# Mutational analysis of a helical minibinder against an ESAT-6-like protein

The target is an ESAT-6-like protein from Bacillota, or possibly one domain of it: MAEVVGMSLDEVLNAAKRLRANAASLDDLNVSLNNLRGPLEEAWQAEAGDAASARVDRLALKLKQMSENLISIAEWAEKTEAAFEDYNNRAASVFNGN

The starting design is a minibinder of 82 residues: DEPKKIYEEFEEISDEAFKNIKTIYIIFKGFREYVDETDDDDDDDIREIFKEGRGDIKDNIDDAFEVREYLRELIEEALKSE

This is the structural model for those sequences.
Amino acid sequence: MAEVVGMSLDEVLNAAKRLRANAASLDDLNVSLNNLRGPLEEAWQAEAGDAASARVDRLALKLKQMSENLISIAEWAEKTEAAFEDYNNRAASVFNGN
Amino acid sequence: DEPKKIYEEFEEISDEAFKNIKTIYIIFKGFREYVDETDDDDDDDIREIFKEGRGDIKDNIDDAFEVREYLRELIEEALKSE
């Protein structure tokens, strides 16, 4: 089995787990940002408050999109690790005279 | 004061977001090396997902900094006019 530069298969799984944890954190931050919009609109009346709220909304949407992207990448990493485990098991069988 | 309280809450949220983005960037640096060494005929879809994710992370980092700076400037401007 060729070694993956910079990451072992265990590190790939740990990275996927961390990506999923970060995605959950970004989801919580998305909610926190959305909760801040009302106070922003009240603190600065008229156009300034609406503009600040709209920009916070845009950031919240970007964090949500990033969270979704992280899940996709985590799923890829988990699938890739599973494929390498299957290959490694076959190679081990040959070497061990299974 | 409500503006100062709101600014402090936003600062805390954005700081936590940047910590998450920094961690994600480090993880993606390792994955780039891993993807570059993976040469599987059936991995075209997987390579595309990774490329999209890397692009999205860069774009979202840039956008998050841009929005954070705009909100900071707007809040600071409002506080100065008091």
């Amino acid at each position: 089995m060729a070694e993956v530069v910079g990451m072992s298969l265990d590190e790939v799984l740990n990275a996927a787990k961390r990506l999923r944890a970060n995605a959950a954190s970004l989801d919580d931050l998305n909610v926190s940002l959305n909760n801040l919009r009302g106070p922003l609109e009240e603190a600065w009346q008229a156009e300034a408050g609406d503009a600040a709220s709209a920009r916070v909304d845009r950031l919240a949407l970007k964090l949500k999109q990033m969270s979704e992207n992280l899940i996709s990448i985590a799923e890829w990493a988990e699938k890739t690790e599973a494929a390498f485990e299957d290959y490694n098991n076959r190679a081990a069988s040959v070497f061990n005279g299974n | 004061d409500e503006p100062k309280k709101i600014y402090e809450e936003f600062e805390e949220i954005s700081d936590e977001a940047f910590k998450n983005i920094k961690t994600i960037y480090i993880i993606f640096k390792g994955f780039r090396e891993y993807v570059d060494e993976t040469d599987d005929d059936d991995d075209d879809d997987i390579r595309e997902i990774f490329k999209e994710g890397r692009g999205d992370i860069k774009d979202n980092i840039d956008d998050a900094f841009e929005v954070r700076e705009y909100l900071r400037e707007l809040i600071e401007e409002a506080l100065k006019s008091e």

The site is a long, largely hydrophobic surface formed by the target's helices. Binder helix 1 runs from the target's loop residue Trp44, past Leu36, Leu29 and Leu19, to Trp76 and Phe84. Helix 2 returns alongside target Ile73, Asn69, Lys62 and Arg55. All structures and binding outcomes described here are computed rather than measured. Each candidate is made from the working design, the best sequence so far, and compared with it.

## 1. Ile27His + Tyr34Leu

Ile27His + Tyr34Leu scores far below the starting design. In binder helix 1, Ile27 originally rests against target Arg18 and Leu19, and Tyr34 against target Val4, Trp76 and Phe84. The candidate has no reliable pose. A more polar residue at 27 or the loss of the ring at 34 could be responsible, and neither is kept.

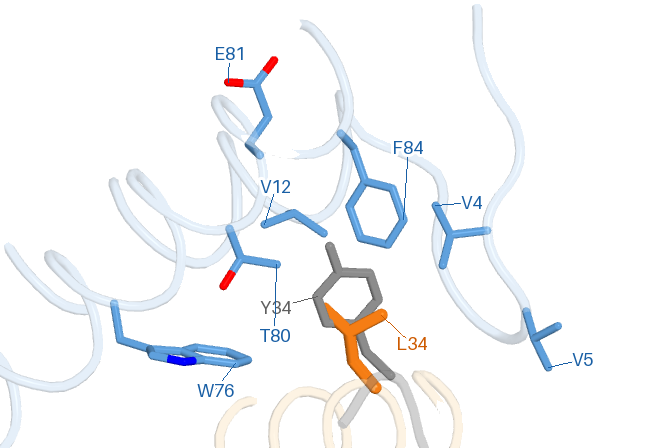
Tyr34Leu is shown with the old side chain in gray, the new in orange, and target residues including Val4, Trp76 and Phe84 in blue. Throughout, dashed lines are the polar contacts of just the one model drawn; a bond that most other predictions lack is treated as absent in the text.

## 2. Leu74Thr

Leu74Thr is predicted to destabilize the complex and is set aside. The leucine, in binder helix 2, only grazes target Ala48 and Ala52. A shorter, more polar threonine may cover these methyl groups less well, although the mutant's placement is too uncertain to confirm this.

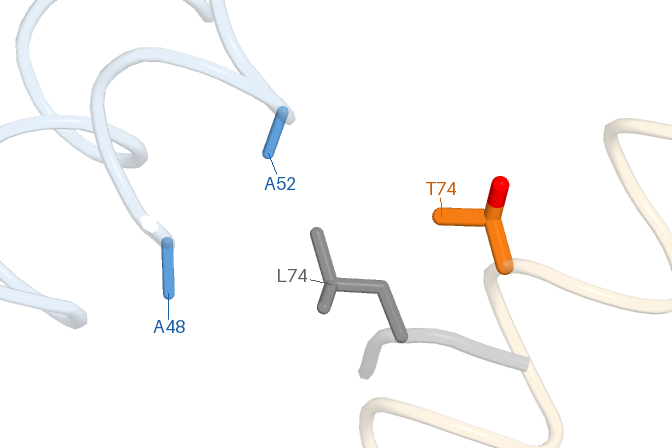
Leu74Thr is overlaid on the earlier pose beside target Ala48 and Ala52.

## 3. Ile27Phe + Tyr34Trp

With Ile27Phe + Tyr34Trp, the candidate scores far below the working design, which stays unchanged. Both helix 1 side chains grow, one by target Arg18 and Leu19, the other by target Trp76 and Phe84. Crowding is plausible, but no dependable pose emerges to show where it might occur.

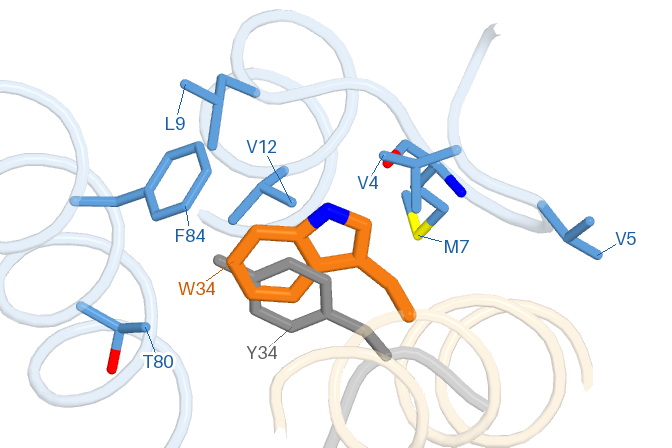
Tyr34Trp appears among target residues including Val4, Val12 and Phe84.

## 4. Ala17Asn + Leu71Tyr

Ala17Asn + Leu71Tyr scores about level with the working design and is not retained. The original residues lightly touch target Leu29 and Ala52, respectively. In the candidate, binder Asn17 hydrogen-bonds to target Asn22 and meets Leu19 and Leu70, while binder Tyr71 lies against target Leu33 and Leu59. These contacts belong to a different pose, so they cannot be read as simple additions to the old interface.

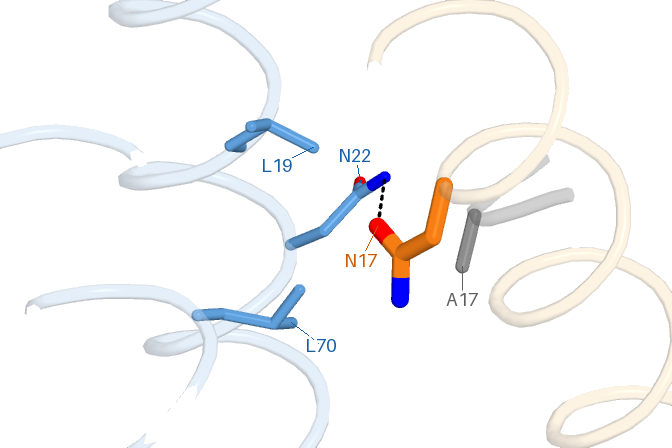
Ala17Asn is drawn with target Leu19, Asn22 and Leu70, with the old binder overlaid on the new pose.

## 5. Leu74Tyr

The Leu74Tyr candidate scores below the working design, so leucine stays. A bulky phenol replaces the side chain that brushes target Ala48 and Ala52, and the binder can no longer be placed with confidence. Taken with the threonine result, this suggests a preference for leucine's shape or its lack of a hydroxyl.

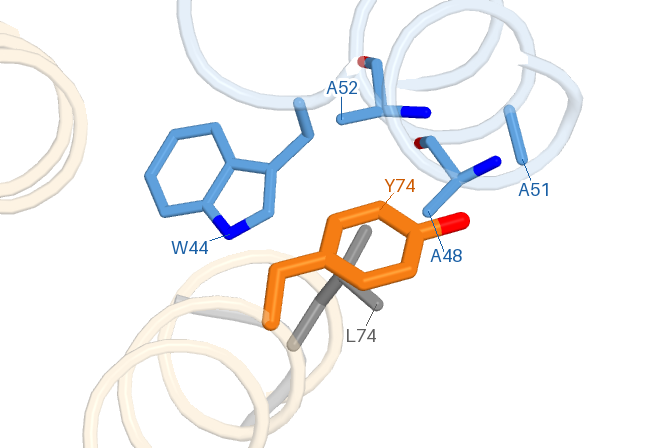
Leu74Tyr is superimposed on the earlier pose near target Trp44, Ala48, Ala51 and Ala52.

## 6. Phe28Leu + Gly53Gln

Phe28Leu + Gly53Gln is predicted to stabilize the complex and becomes the working design. In helix 1, Leu28 keeps the phenylalanine's contact with target Ile73 but gives up Leu70. In helix 2, where glycine had no steady contact, Gln53 packs against target Met66 and Ile73 and hydrogen-bonds to Asn69 and the Met66 backbone. Binder Asp56 loses its own bond to Asn69, while binder Ile46, Ile49 and Phe50 gain packing. The glutamine may fill a gap, but the two mutations' contributions are not separated.

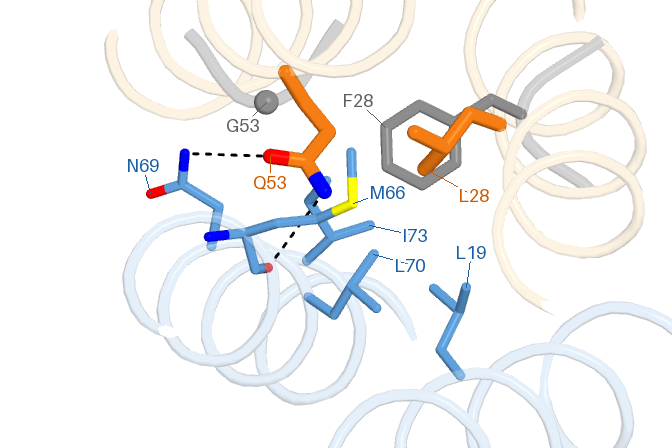
Phe28Leu + Gly53Gln is shown with target Leu19, Met66, Asn69, Leu70 and Ile73.

## 7. Asn60Asp + Ala78Leu

A large destabilization is predicted for Asn60Asp + Ala78Leu, and the pair is dropped. In helix 2, Asn60 sits loosely by target Leu59, Lys62, Leu63 and Met66, whereas Ala78 has no consistent partner. Burying a carboxylate in that mostly nonpolar patch could be costly despite the lysine. However, the pose is unreliable, and Ala78Leu may also contribute.

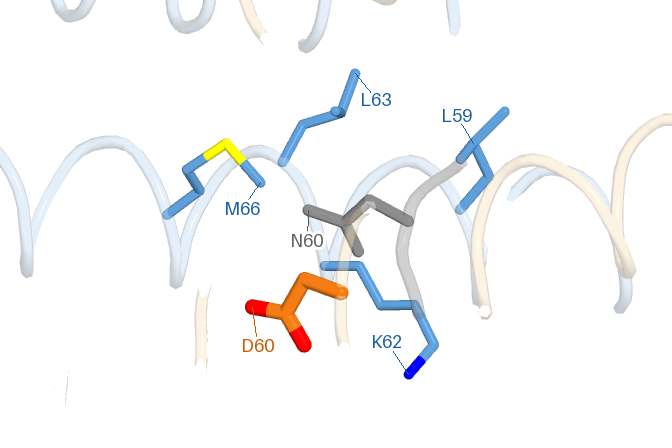
Asn60Asp is drawn beside target Leu59, Lys62, Leu63 and Met66.

## 8. Asn60Leu

Asn60Leu scores above the working design and is carried forward. Where asparagine made only glancing contact, leucine settles against target Leu59, Leu63 and Met66. Binder Asn20 and Ala64 also gain contacts with target Leu26 and Leu59, respectively. Matching a hydrophobic side chain to this patch apparently outweighs the losses elsewhere, including the hydrogen bond from binder Gln53 to the target backbone.

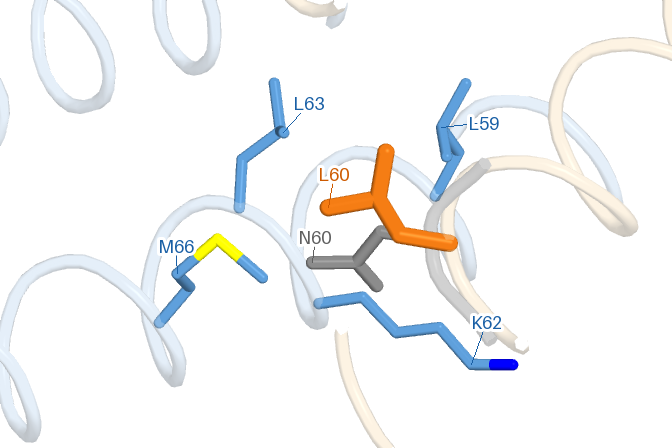
Asn60Leu appears with target Leu59, Lys62, Leu63 and Met66.

## 9. Leu28Phe + Val67Tyr

Leu28Phe + Val67Tyr is predicted to destabilize the complex strongly and is discarded. Binder Phe28 regains target Leu70, but the pose shifts: position 67 trades target Arg55 for Leu59 and Lys62, and binder Leu71 leaves target Leu40 and Trp44. The larger tyrosine may displace helix 2, though the restored phenylalanine could share responsibility.

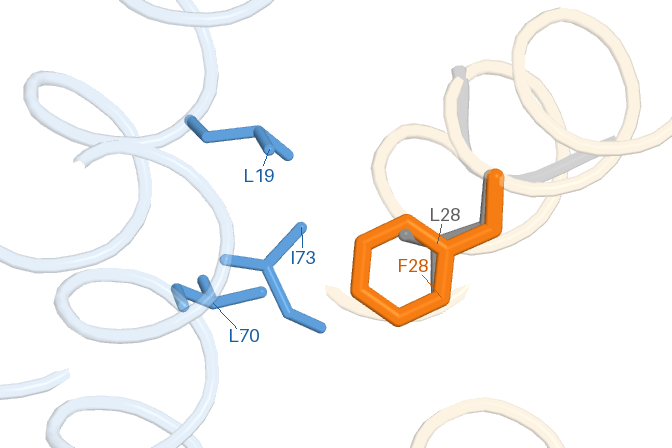
Leu28Phe is shown near target Leu19, Leu70 and Ile73.

## 10. Gln53Asn

Gln53Asn scores below the working design, which keeps its glutamine. That residue both packs against target Asn69 and hydrogen-bonds to it, whereas asparagine scarcely reaches target Met66, Asn69 or Ile73. Because the amide is preserved and only a methylene is removed, reach is the likely requirement here.

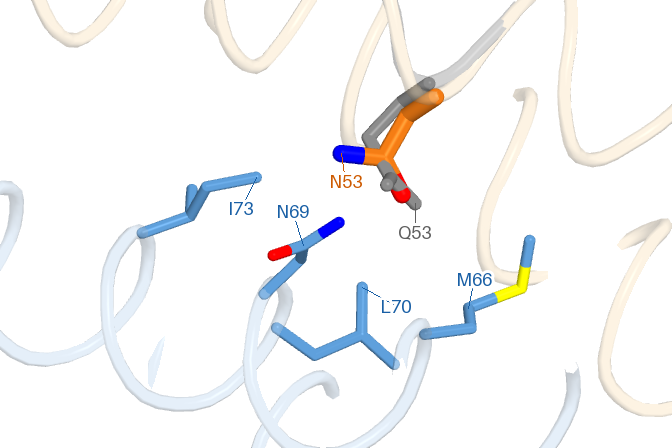
Gln53Asn is drawn with target Met66, Asn69, Leu70 and Ile73.

## 11. Phe31His

The candidate bearing Phe31His scores far below the working design and goes no further. Binder Phe31 occupies a hydrophobic pocket lined by target Met7, Val12, Ala15, Leu19, Ile73, Trp76 and Ala77. Histidine retains only Val12. Its polar ring nitrogens are probably poorly accommodated in such nonpolar surroundings.

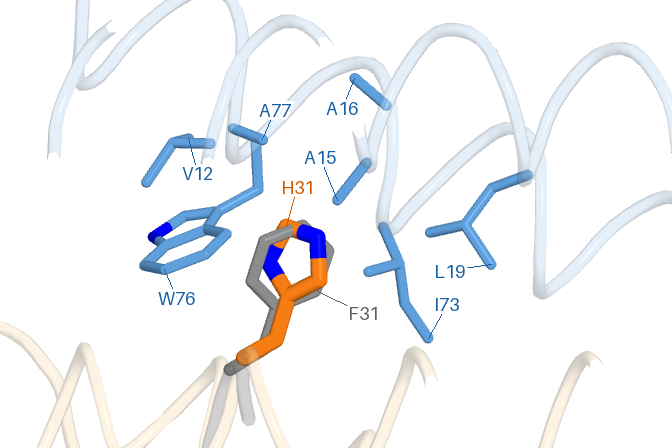
Phe31His appears among target residues including Val12, Leu19, Ile73 and Trp76.

## 12. Ile46Gln

Ile46Gln leaves predicted stability essentially unchanged, and isoleucine is retained. At this helix 2 position, glutamine preserves the contact with target Trp76 and loses that with Ile73. Its methylenes may supply enough packing to make the added polarity tolerable.

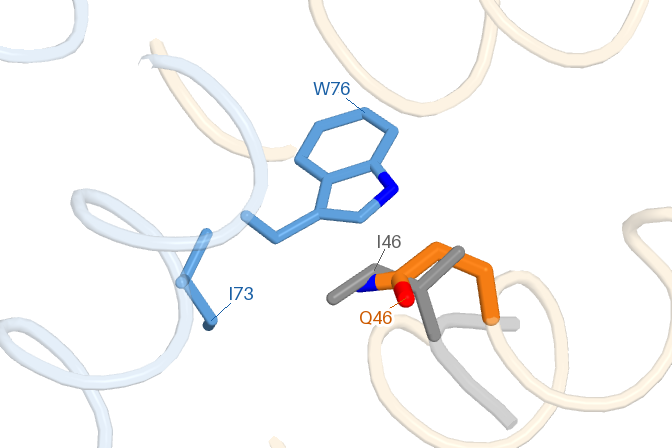
Ile46Gln is shown beside target Ile73 and Trp76.

## 13. Glu9Trp + Ala17Tyr

For Glu9Trp + Ala17Tyr, the prediction is a strongly destabilized complex, and neither mutation is adopted. Binder Trp9 adds target Asn35 and Pro39 to the existing Leu36 contact. Binder Tyr17 presses on target Leu59 and Leu63, where alanine only skimmed Leu29 and Leu63. Between them, however, binder Ile13 loses target Leu29 and Leu36, and farther along binder Asn20 loses target Leu26. The large rings may gain their contacts at the expense of helix 1's existing fit.

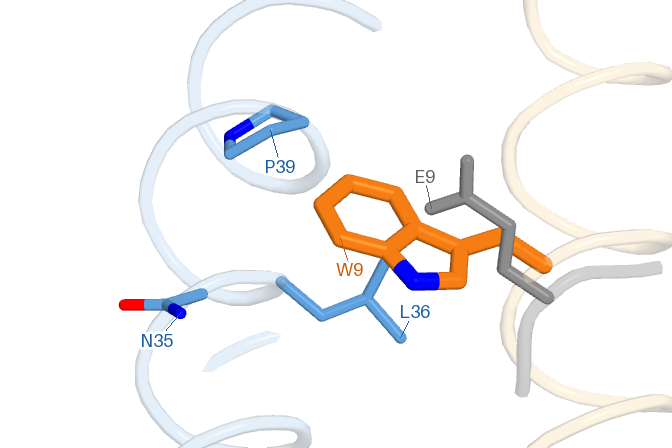
Glu9Trp is drawn with target Asn35, Leu36 and Pro39.

## 14. Phe31Leu + Tyr34Phe

Phe31Leu + Tyr34Phe scores above the working design and replaces it. Binder Leu31 keeps only target Val12 and Ala15 from the former pocket. Position 34 moves from target Val5, Met7 and Trp76 to Leu9, Val12, Thr80 and Phe84. Binder Leu28 also gains target Leu19, and binder Thr38 gains target Phe84. A smaller but still nonpolar residue at 31 and a ring without its hydroxyl may together let this end of the helix seat better. Neither is tested alone.

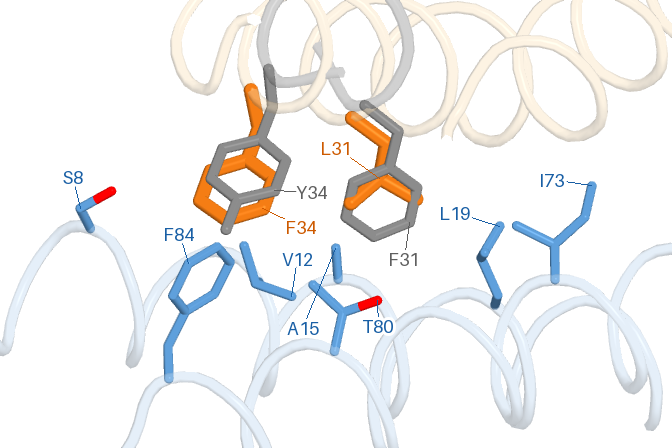
Phe31Leu + Tyr34Phe appears with target residues including Val12, Ala15, Thr80 and Phe84.

## 15. Ile27Ala

Ile27Ala is expected to destabilize the complex, so isoleucine remains. It spans target Ala15, Arg18 and Leu19, whereas alanine reaches only Leu19. A new hydrogen bond between binder Thr23 and target Asn22 seems insufficient to repay the lost nonpolar packing.

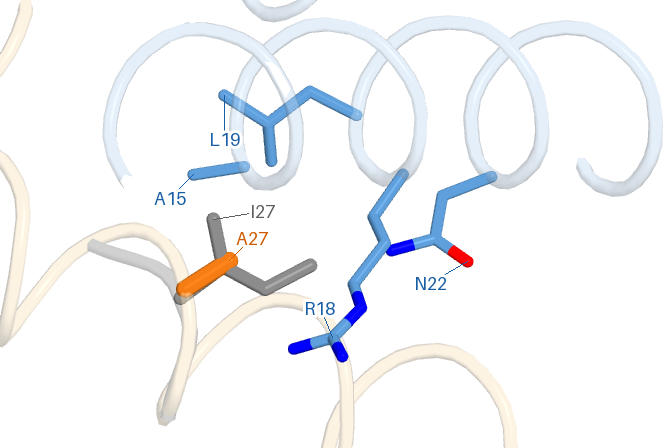
Ile27Ala is shown near target Ala15, Arg18, Leu19 and Asn22.

## 16. Thr38Val

Thr38Val scores on a par with the working design and is not carried forward. Both similarly shaped side chains lean on target Phe84, suggesting that the hydroxyl matters little. Elsewhere, target Leu26 exchanges its contact with binder Asn20 for one with binder Ile24.

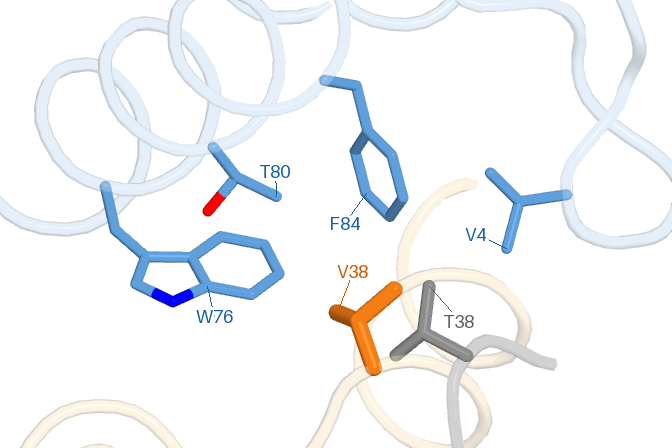
Thr38Val is drawn with target Trp76, Thr80 and Phe84, with the old binder overlaid on the new pose.

## 17. Tyr70Phe

Tyr70Phe makes no appreciable difference to predicted stability, and tyrosine stays. Either ring on binder helix 2 lies against target Ala51, Ala52 and Arg55, so the hydroxyl appears dispensable.

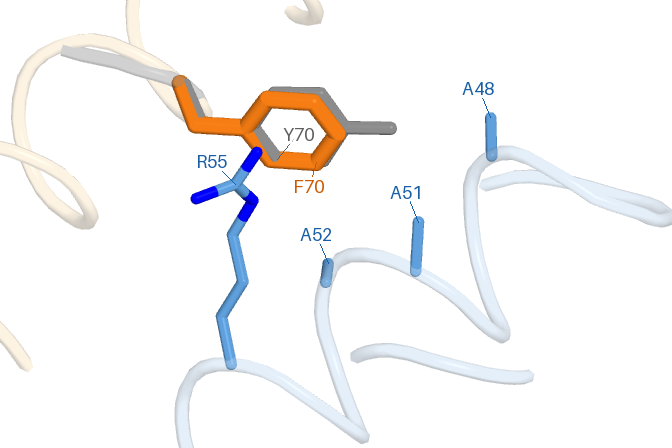
Tyr70Phe appears beside target Ala48, Ala51, Ala52 and Arg55.

## The final design and the target's preferences

The best design is candidate 14, which carries Phe28Leu + Phe31Leu + Tyr34Phe + Gly53Gln + Asn60Leu. It scores far above the starting design, and its interface is predicted with confidence.

Final sequence: DEPKKIYEEFEEISDEAFKNIKTIYIILKGLREFVDETDDDDDDDIREIFKEQRGDIKDLIDDAFEVREYLRELIEEALKSE

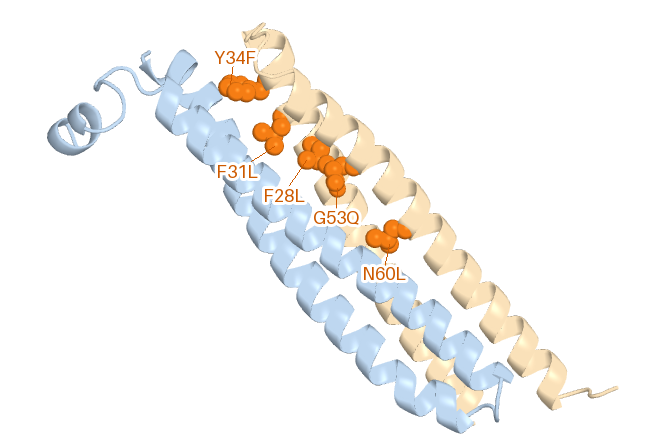
The final complex is shown with the target in pale blue, the binder in pale orange and the mutated side chains as orange spheres.

The predictions favor a continuous, closely fitted hydrophobic face. On helix 1, Phe10 and Ile13 cover the target around Leu33 and Leu36. Aliphatic residues at binder positions 27, 28 and 31 cover the region around target Ala15 and Leu19, and Phe34 reaches target Phe84. The choices at 28, 31 and 34 are supported as parts of paired mutations.

On helix 2, the clearest computed preferences are leucine at 60, against target Leu59, Leu63 and Met66, and glutamine at 53, long enough to reach target Asn69. Binder Leu71, Leu74 and Ile75 gather around target Trp44. In the final model, binder Asp63 forms salt bridges with target Arg58 and Lys62, and binder Glu66 with Arg58, although neither acid is tested by mutation.

The predictions disfavor histidine at binder position 31, shortening 27 or 53, and threonine or tyrosine at 74. Pairs that add aromatic bulk at 9 and 17, 27 and 34, or 28 and 67 also fare badly, as does the pair placing aspartate at 60. Positions 38, 46 and 70 tolerate the replacements tried. Overall, predicted binding benefits from side chains that match the local polarity and reach the target without displacing their neighbors.